Fitting a helical minibinder to a greasy surface

A surface made mostly of hydrophobic helices poses an awkward chemical problem. Nonpolar side chains gain from being buried, but they say little about which way a partner should face. Polar groups can supply direction, yet burying one is costly unless it finds a hydrogen bond. A binder has to balance the two.

The target here is an ergosterol biosynthesis protein from the Leotiomyceta fungi, and the binder has 63 residues, with two helices joined by a loop. Nothing was tested at the bench, so every structure and every effect on binding is a model's prediction.

The target sequence is: MSFLTTLTSYLPQHEGVLPQWLLFISITSLFNTVQCYFTLHFNSQIYNAIPKSNTPPSKSTSQSYPPTTSATPLSSRTFGTWTLITAIVRLQAAYYISNPQIYQLGYATFIVAWLHFMGEWLVFGTAKMGKGLAGPAAVSTGTLIWMWMQWGFYVK

The starting binder is: SPSPEEEDEAEARGRRIDAAMMALFMKFFYEYYNDDDGDDVGEAMLATFIELLEDVAEVVAAN

The predicted pose of the binder on its target:
């Protein structure tokens, strides 16, 4: 068995693009999990605000105490643990896309993500719509819509 | 039961939606990756994403 044949046998076997997208998201999420345990950088770019009532008057985000980010080392690790759990679920969805229960579970992980990021942006004030939030917001919103539209295509 | 033509049309529609959504994400992340880390990039990126979703809606409606 050649290297290429062995490698491709590990890819989701269902026709269509959505399983490959879910696999891609799962893999990138695994890397992000590791990053969240070793650095605050990525979480700081998402959770880049302090609720308005506690925000000092400032021209620079790097010079003040208290911090300009709501992320802490502990919150970053917790985020990474959450990200790992969703990656496992989404990975299963990539490989078992025609199973209605697994499809729904994968879909639910994107609902949870969407609610979280919208809540932190629009309700709790811990995240501004910057580049750090735009990616996760777009992925959760777009994948929700994609999986909503394609239920009948994949689950029969 | 659906005719062979109806099954072919449903299959084609599903493949078009998959392609449209992948194209949407590819275009979104191309701009995301090539934009600087500057001030209001996130809001501009959301506006772009919404425009791309409108394009997908046209693909869906074309069926």
């Amino acid at each position: 068995m050649s290297f290429l044949t062995t490698l491709t046998s590990y890819l989701p076997q269902h026709e269509g693009v959505l399983p490959q997208w879910l696999l891609f998201i799962s893999i990138t999420s695994l890397f992000n999990t590791v990053q969240c345990y070793f650095t605050l950088h990525f979480n700081s770019q998402i959770y880049n605000a302090i609720p308005k009532s506690n925000t000092p008057p400032s021209k620079s985000t790097s010079q003040s105490y208290p911090p300009t980010t709501s992320a802490t080392p502990l919150s970053s690790r917790t985020f990474g643990t959450w990200t790992l759990i969703t990656a496992i679920v989404r990975l299963q969805a990539a490989y078992y896309i025609s199973n209605p229960q697994i499809y729904q579970l994968g879909y639910a992980t994107f609902i949870v993500a969407w609610l979280h990021f919208m809540g932190e942006w629009l309700v709790f004030g811990t995240a501004k719509m910057g580049k750090g939030l735009a990616g996760p917001a777009a992925v959760s919103t777009g994948t929700l819509i994609w999986m909503w539209m394609q239920w009948g295509f994949y689950v029969k | 039961s659906p005719s062979p033509e109806e099954e072919d049309e449903a299959e084609a529609r599903g493949r078009r939606i998959d392609a449209a959504m992948m194209a949407l994400f590819m275009k979104f992340f191309y701009e995301y990756y090539n934009d600087d880390d500057g001030d209001d990039v996130g809001e501009a990126m959301l506006a772009t994403f919404i425009e791309l979703l409108e394009d997908v809606a046209e693909v869906v409606a074309a069926n």

Each step makes a substitution in the binder and compares it with the baseline, the best design so far.

Should Y32N be made, recognition of the target is predicted to improve. In the binder's first helix, Tyr32 lies against target Lys131 and Gly135 and hydrogen-bonds with the lysine, whereas asparagine makes no lasting contact. Elsewhere, binder Val41 reaches Lys131 and binder Leu46 leaves target Trp21. Removing the bulky ring may let its neighbours settle better, although the contacts give no clear explanation. Y32N is carried forward.

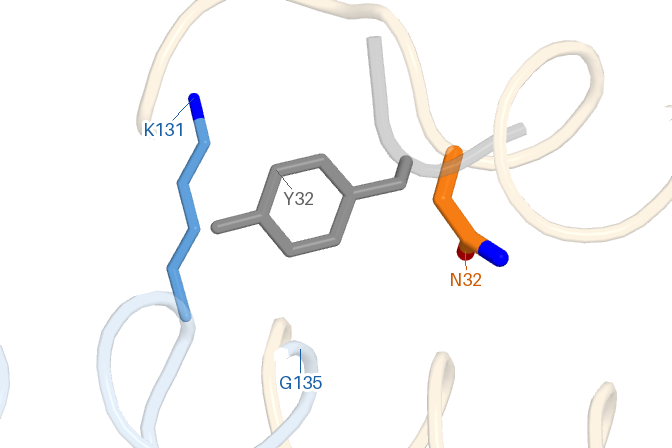
Y32N, with the old side chain in gray, the new one in orange, and target Lys131 and Gly135 in blue. Each close-up shows one of several predicted models, with close polar atoms joined by dashes; some don't hold up in repeat predictions, and the text doesn't count them.

Judged against the new baseline, M45V confers greatly diminished predicted binding. From the binder's second helix, Met45 touches target Lys131 and Ala134, while valine reaches only the alanine. Its shorter reach may be responsible, as may branching near the backbone, which suits helices poorly. Methionine stays.

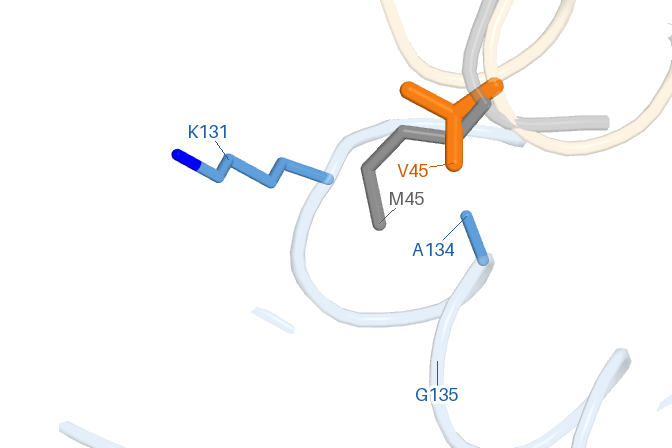
M45V beside target Lys131, Ala134 and Gly135.

It seems from the prediction that the L52F variant binds more strongly than the baseline. Leu52, in the binder's second helix, has no consistent partner, but phenylalanine reaches target Ala138 and Gly142. Such small residues plausibly leave a shallow hollow for a ring. The binder's Phe25 and Phe28 also gain contacts nearby, while its Phe49 and Leu53 lose some. The baseline becomes Y32N+L52F.

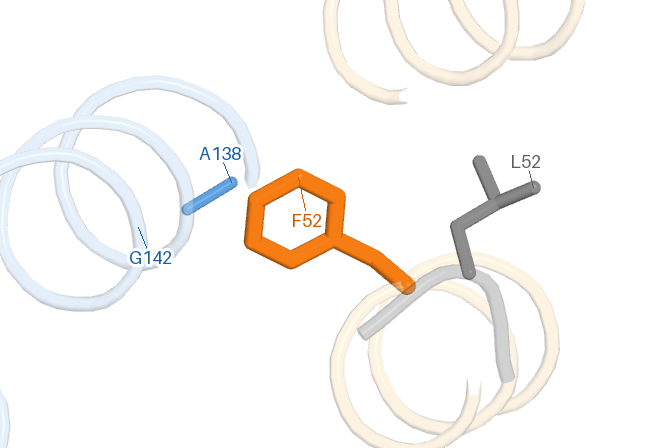
L52F with target Ala138 and Gly142, the old binder laid onto the new pose.

Should D37A be made, recognition is expected to continue essentially unaltered. Asp37, in the binder's loop, only grazes target Lys131, and alanine loses even that. So marginal a contact apparently contributes little, and the baseline stands.

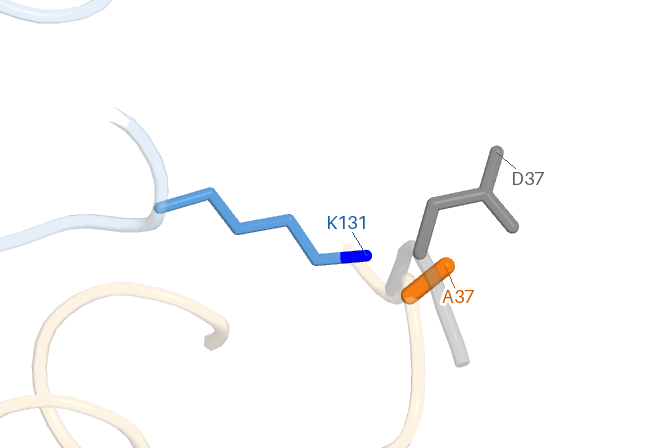
D37A near target Lys131.

Set against the baseline, T48I confers no real change in predicted binding. Neither threonine nor isoleucine at this second-helix position stays in touch with the target, so the added hydrocarbon presumably has nothing to cover. Threonine is retained.

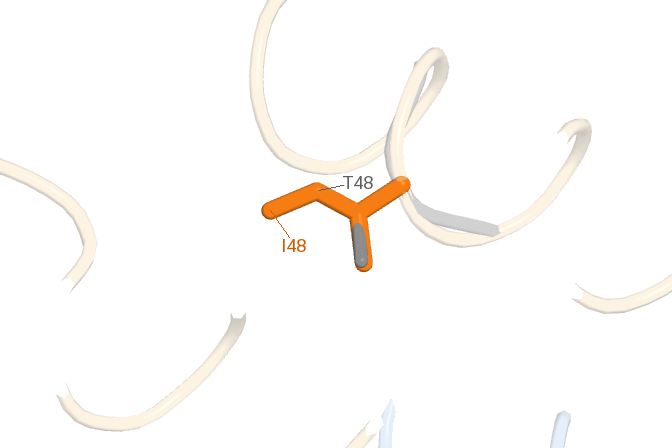
T48I, with no target residue close enough to draw.

The V56L variant appears, as modelled, to bind about as strongly as the baseline. Val56 in the binder's second helix meets target Ile145, and the longer leucine adds target Thr141. However, binder Leu53 loses that same threonine, and binder Met22 loses target Trp146. This looks like an even trade, and it is not adopted.

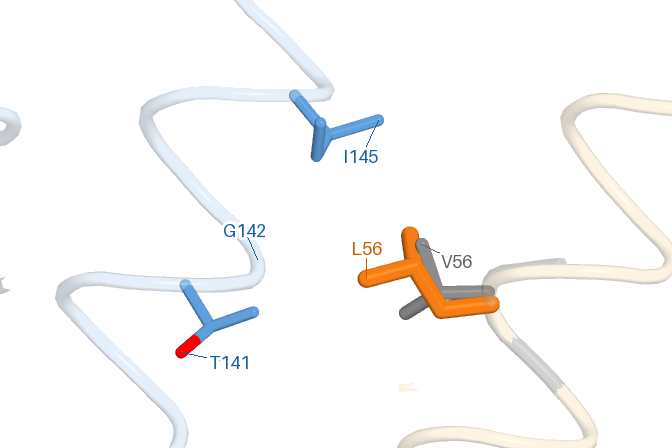
V56L with target Thr141, Gly142 and Ile145.

If F25Y is made, predicted recognition stays about the same. Phe25, in the binder's first helix, nestles among target Trp21, Ala138, Val139, Gly142 and Trp146. Tyrosine keeps these neighbours and adds hydrogen bonds to target Thr143 and the nearby backbone. Those bonds may only repay the cost of stripping water from the hydroxyl. Phenylalanine stays.

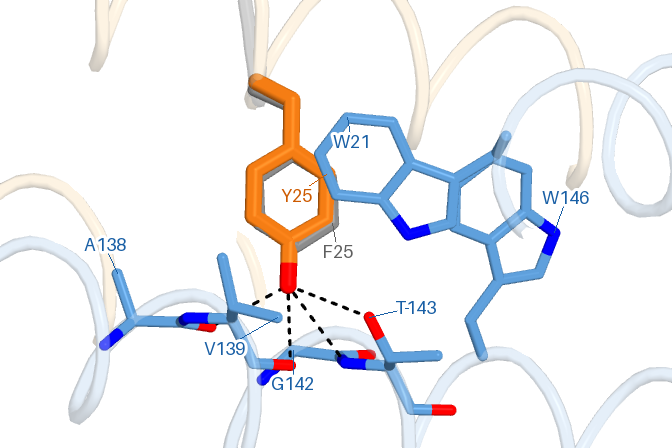
F25Y among target Trp21, Ala138, Val139, Gly142, Thr143 and Trp146.

Compared with the baseline, R15N brings no appreciable change in computed binding. Arg15, in the binder's first helix, forms a salt bridge with the target's Glu15, while asparagine merely brushes target Phe153. Water competes well for charged groups, which could explain why the bridge is dispensable. The substitution is not kept.

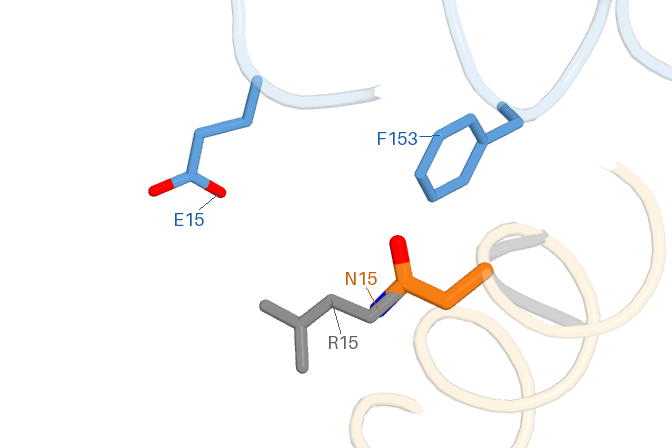
R15N near target Glu15 and Phe153.

The prediction suggests that the D18V variant binds far less strongly than the baseline. Asp18, in the binder's first helix, hydrogen-bonds to the backbone of target Val17 and Leu18, and to target Trp146, Gln150 and Tyr154. With valine, the binder cannot be placed reliably at all. A hydrocarbon side chain can make none of those bonds, so the aspartate probably serves as a polar anchor that orients the helix. It remains.

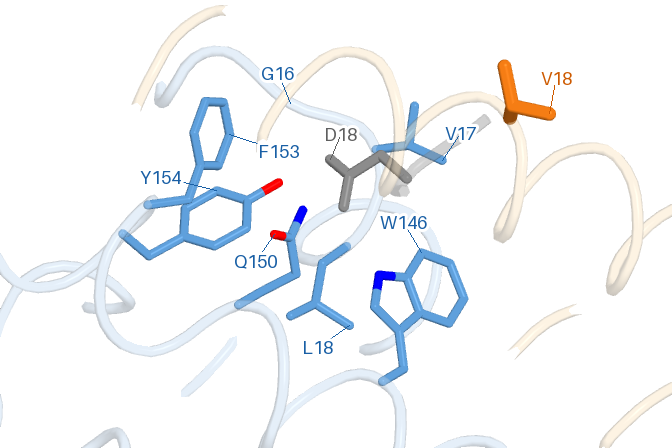
D18V laid onto the earlier design's pose, with target residues including Val17, Leu18, Trp146, Gln150 and Tyr154.

Should F28M be made, recognition is predicted to hold steady. Phe28 in the binder's first helix covers target Ala134, Gly135 and Ala138, and methionine keeps the alanines. A flexible nonpolar chain seems an adequate stand-in for the ring, but the baseline is unchanged.

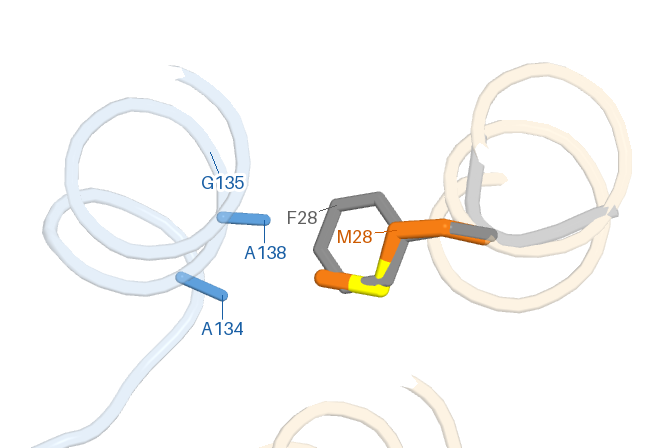
F28M against target Ala134, Gly135 and Ala138.

Judged against the baseline, G14T confers diminished binding in the model. The backbone of binder Gly14, in the first helix, hydrogen-bonds to target Gln150. Threonine preserves this and adds contact with target Phe153. One turn away, though, binder Asp18 loses its bond to the backbone of target Leu18 and its snug fit against target Tyr154. The added bulk may disturb that anchor, and glycine is kept.

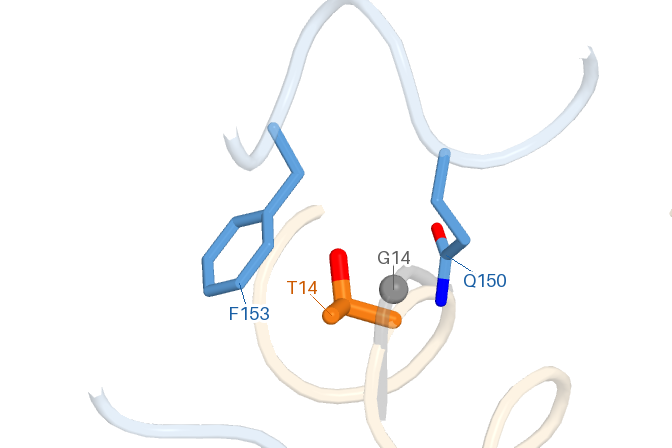
G14T beside target Gln150 and Phe153.

It seems that the D35V variant, as computed, binds more strongly than the baseline. In the binder's loop, Asp35 is only just in reach of target Lys131, whereas Val35 hydrogen-bonds to it through the binder's backbone. Binder Phe29 meanwhile loses target Val139. Since valine's side chain cannot form that bond, it may help by favoring a suitable loop shape. The baseline becomes Y32N+L52F+D35V.

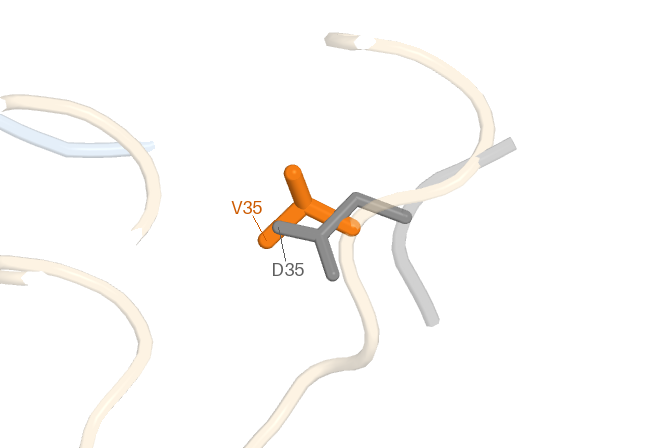
D35V, shown without target residues because none is close enough to draw.

With F25L, recognition is expected to continue much as before. Leucine keeps the ring's contacts with target Trp21 and Trp146 but gives up Ala138, Val139 and Gly142. Binder Phe29 regains Val139, perhaps compensating, while binder Phe28 loses target Gly135. Covering the tryptophans may be this position's main job. Phenylalanine is retained.

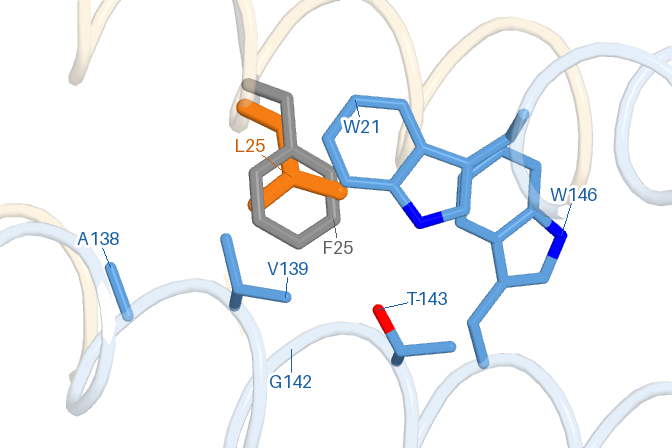
F25L among target Trp21, Ala138, Val139, Gly142, Thr143 and Trp146.

Relative to the baseline, M22Y confers no clear change in modelled binding. Met22 in the binder's first helix touches target Val17, Trp21 and Trp146, and the stiffer tyrosine keeps only Val17. The contacts do not explain why that loss is tolerated. Methionine stays.

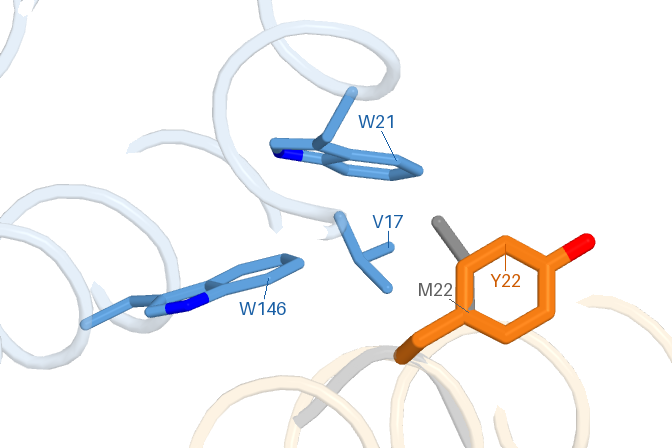
M22Y with target Val17, Trp21 and Trp146.

The E11M variant is predicted to bind about as strongly as the baseline. Glu11, in the binder's first helix, rests against target Phe153, with its negative charge near the target's Glu15. Methionine keeps the ring contact and removes the charge, so any repulsion was probably mild. The baseline stands.

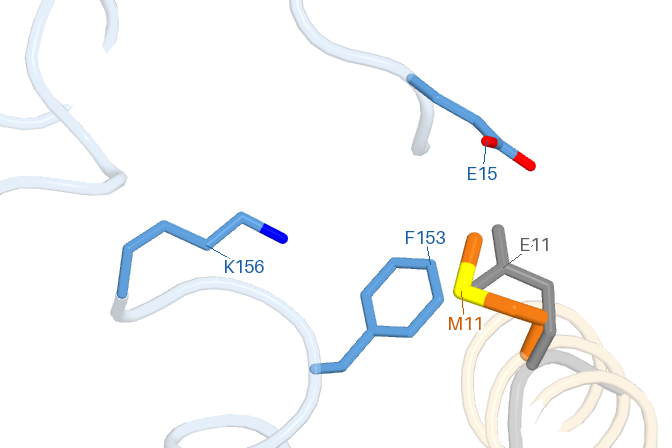
E11M near target Glu15, Phe153 and Lys156.

Should R15Y be made, computed recognition will remain about level. Tyrosine replaces the arginine's salt bridge to target Glu15 with a hydrogen bond and leans on target Phe153, which binder Glu11 gives up. Binder Phe29 also regains target Val139. As in the step with asparagine, the position seems permissive, and arginine stays.

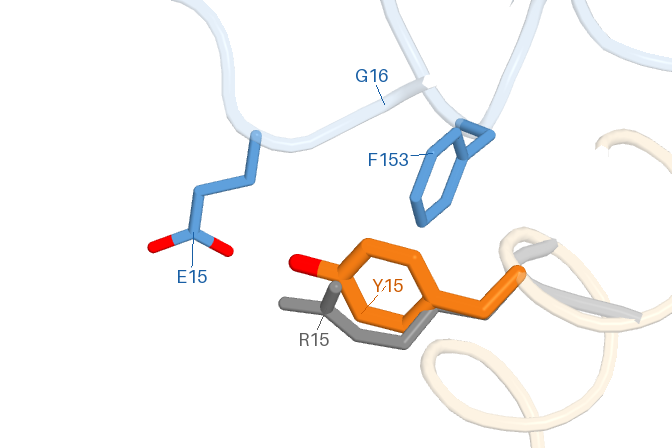
R15Y beside target Glu15, Gly16 and Phe153.

The best design overall is Y32N+L52F+D35V, which has a confidently modelled interface and is predicted to bind far better than the start.

Its sequence is: SPSPEEEDEAEARGRRIDAAMMALFMKFFYENYNVDDGDDVGEAMLATFIEFLEDVAEVVAAN

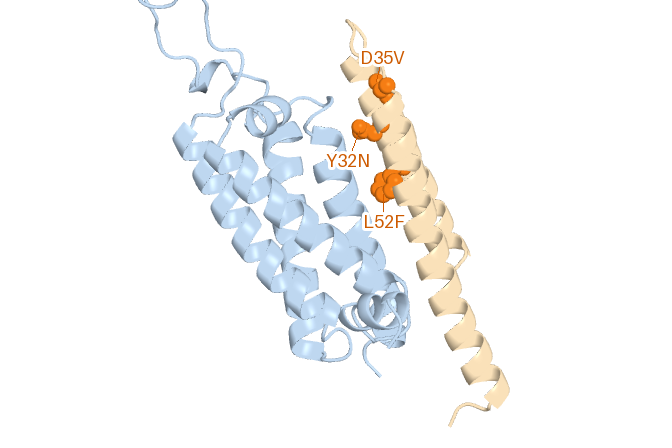
The whole final complex, with the target in pale blue, the binder in pale orange, and the Y32N+L52F+D35V side chains as orange spheres.

For this target, the predictions favor a polar anchor beside a broad nonpolar face. The anchor is binder Asp18, hydrogen-bonded to the target's backbone and its Trp146, Gln150 and Tyr154, with a tiny glycine at binder position 14 apparently leaving it room. The face includes the binder's Met21, Met22, Phe25, Phe28 and Phe49, with other sizeable, largely nonpolar side chains tolerated at 22, 25 and 28. It does best with a long methionine at 45 and an aromatic ring at 52, over target Ala138 and Gly142. Near target Lys131, the predictions prefer asparagine to tyrosine at binder position 32 and valine to aspartate at 35.

The substitutions to avoid are valine at 18 or 45 and threonine at 14. Removing the charges at binder positions 11, 15 and 37 makes little predicted difference, and neither does adding hydrocarbon where it cannot reach the target.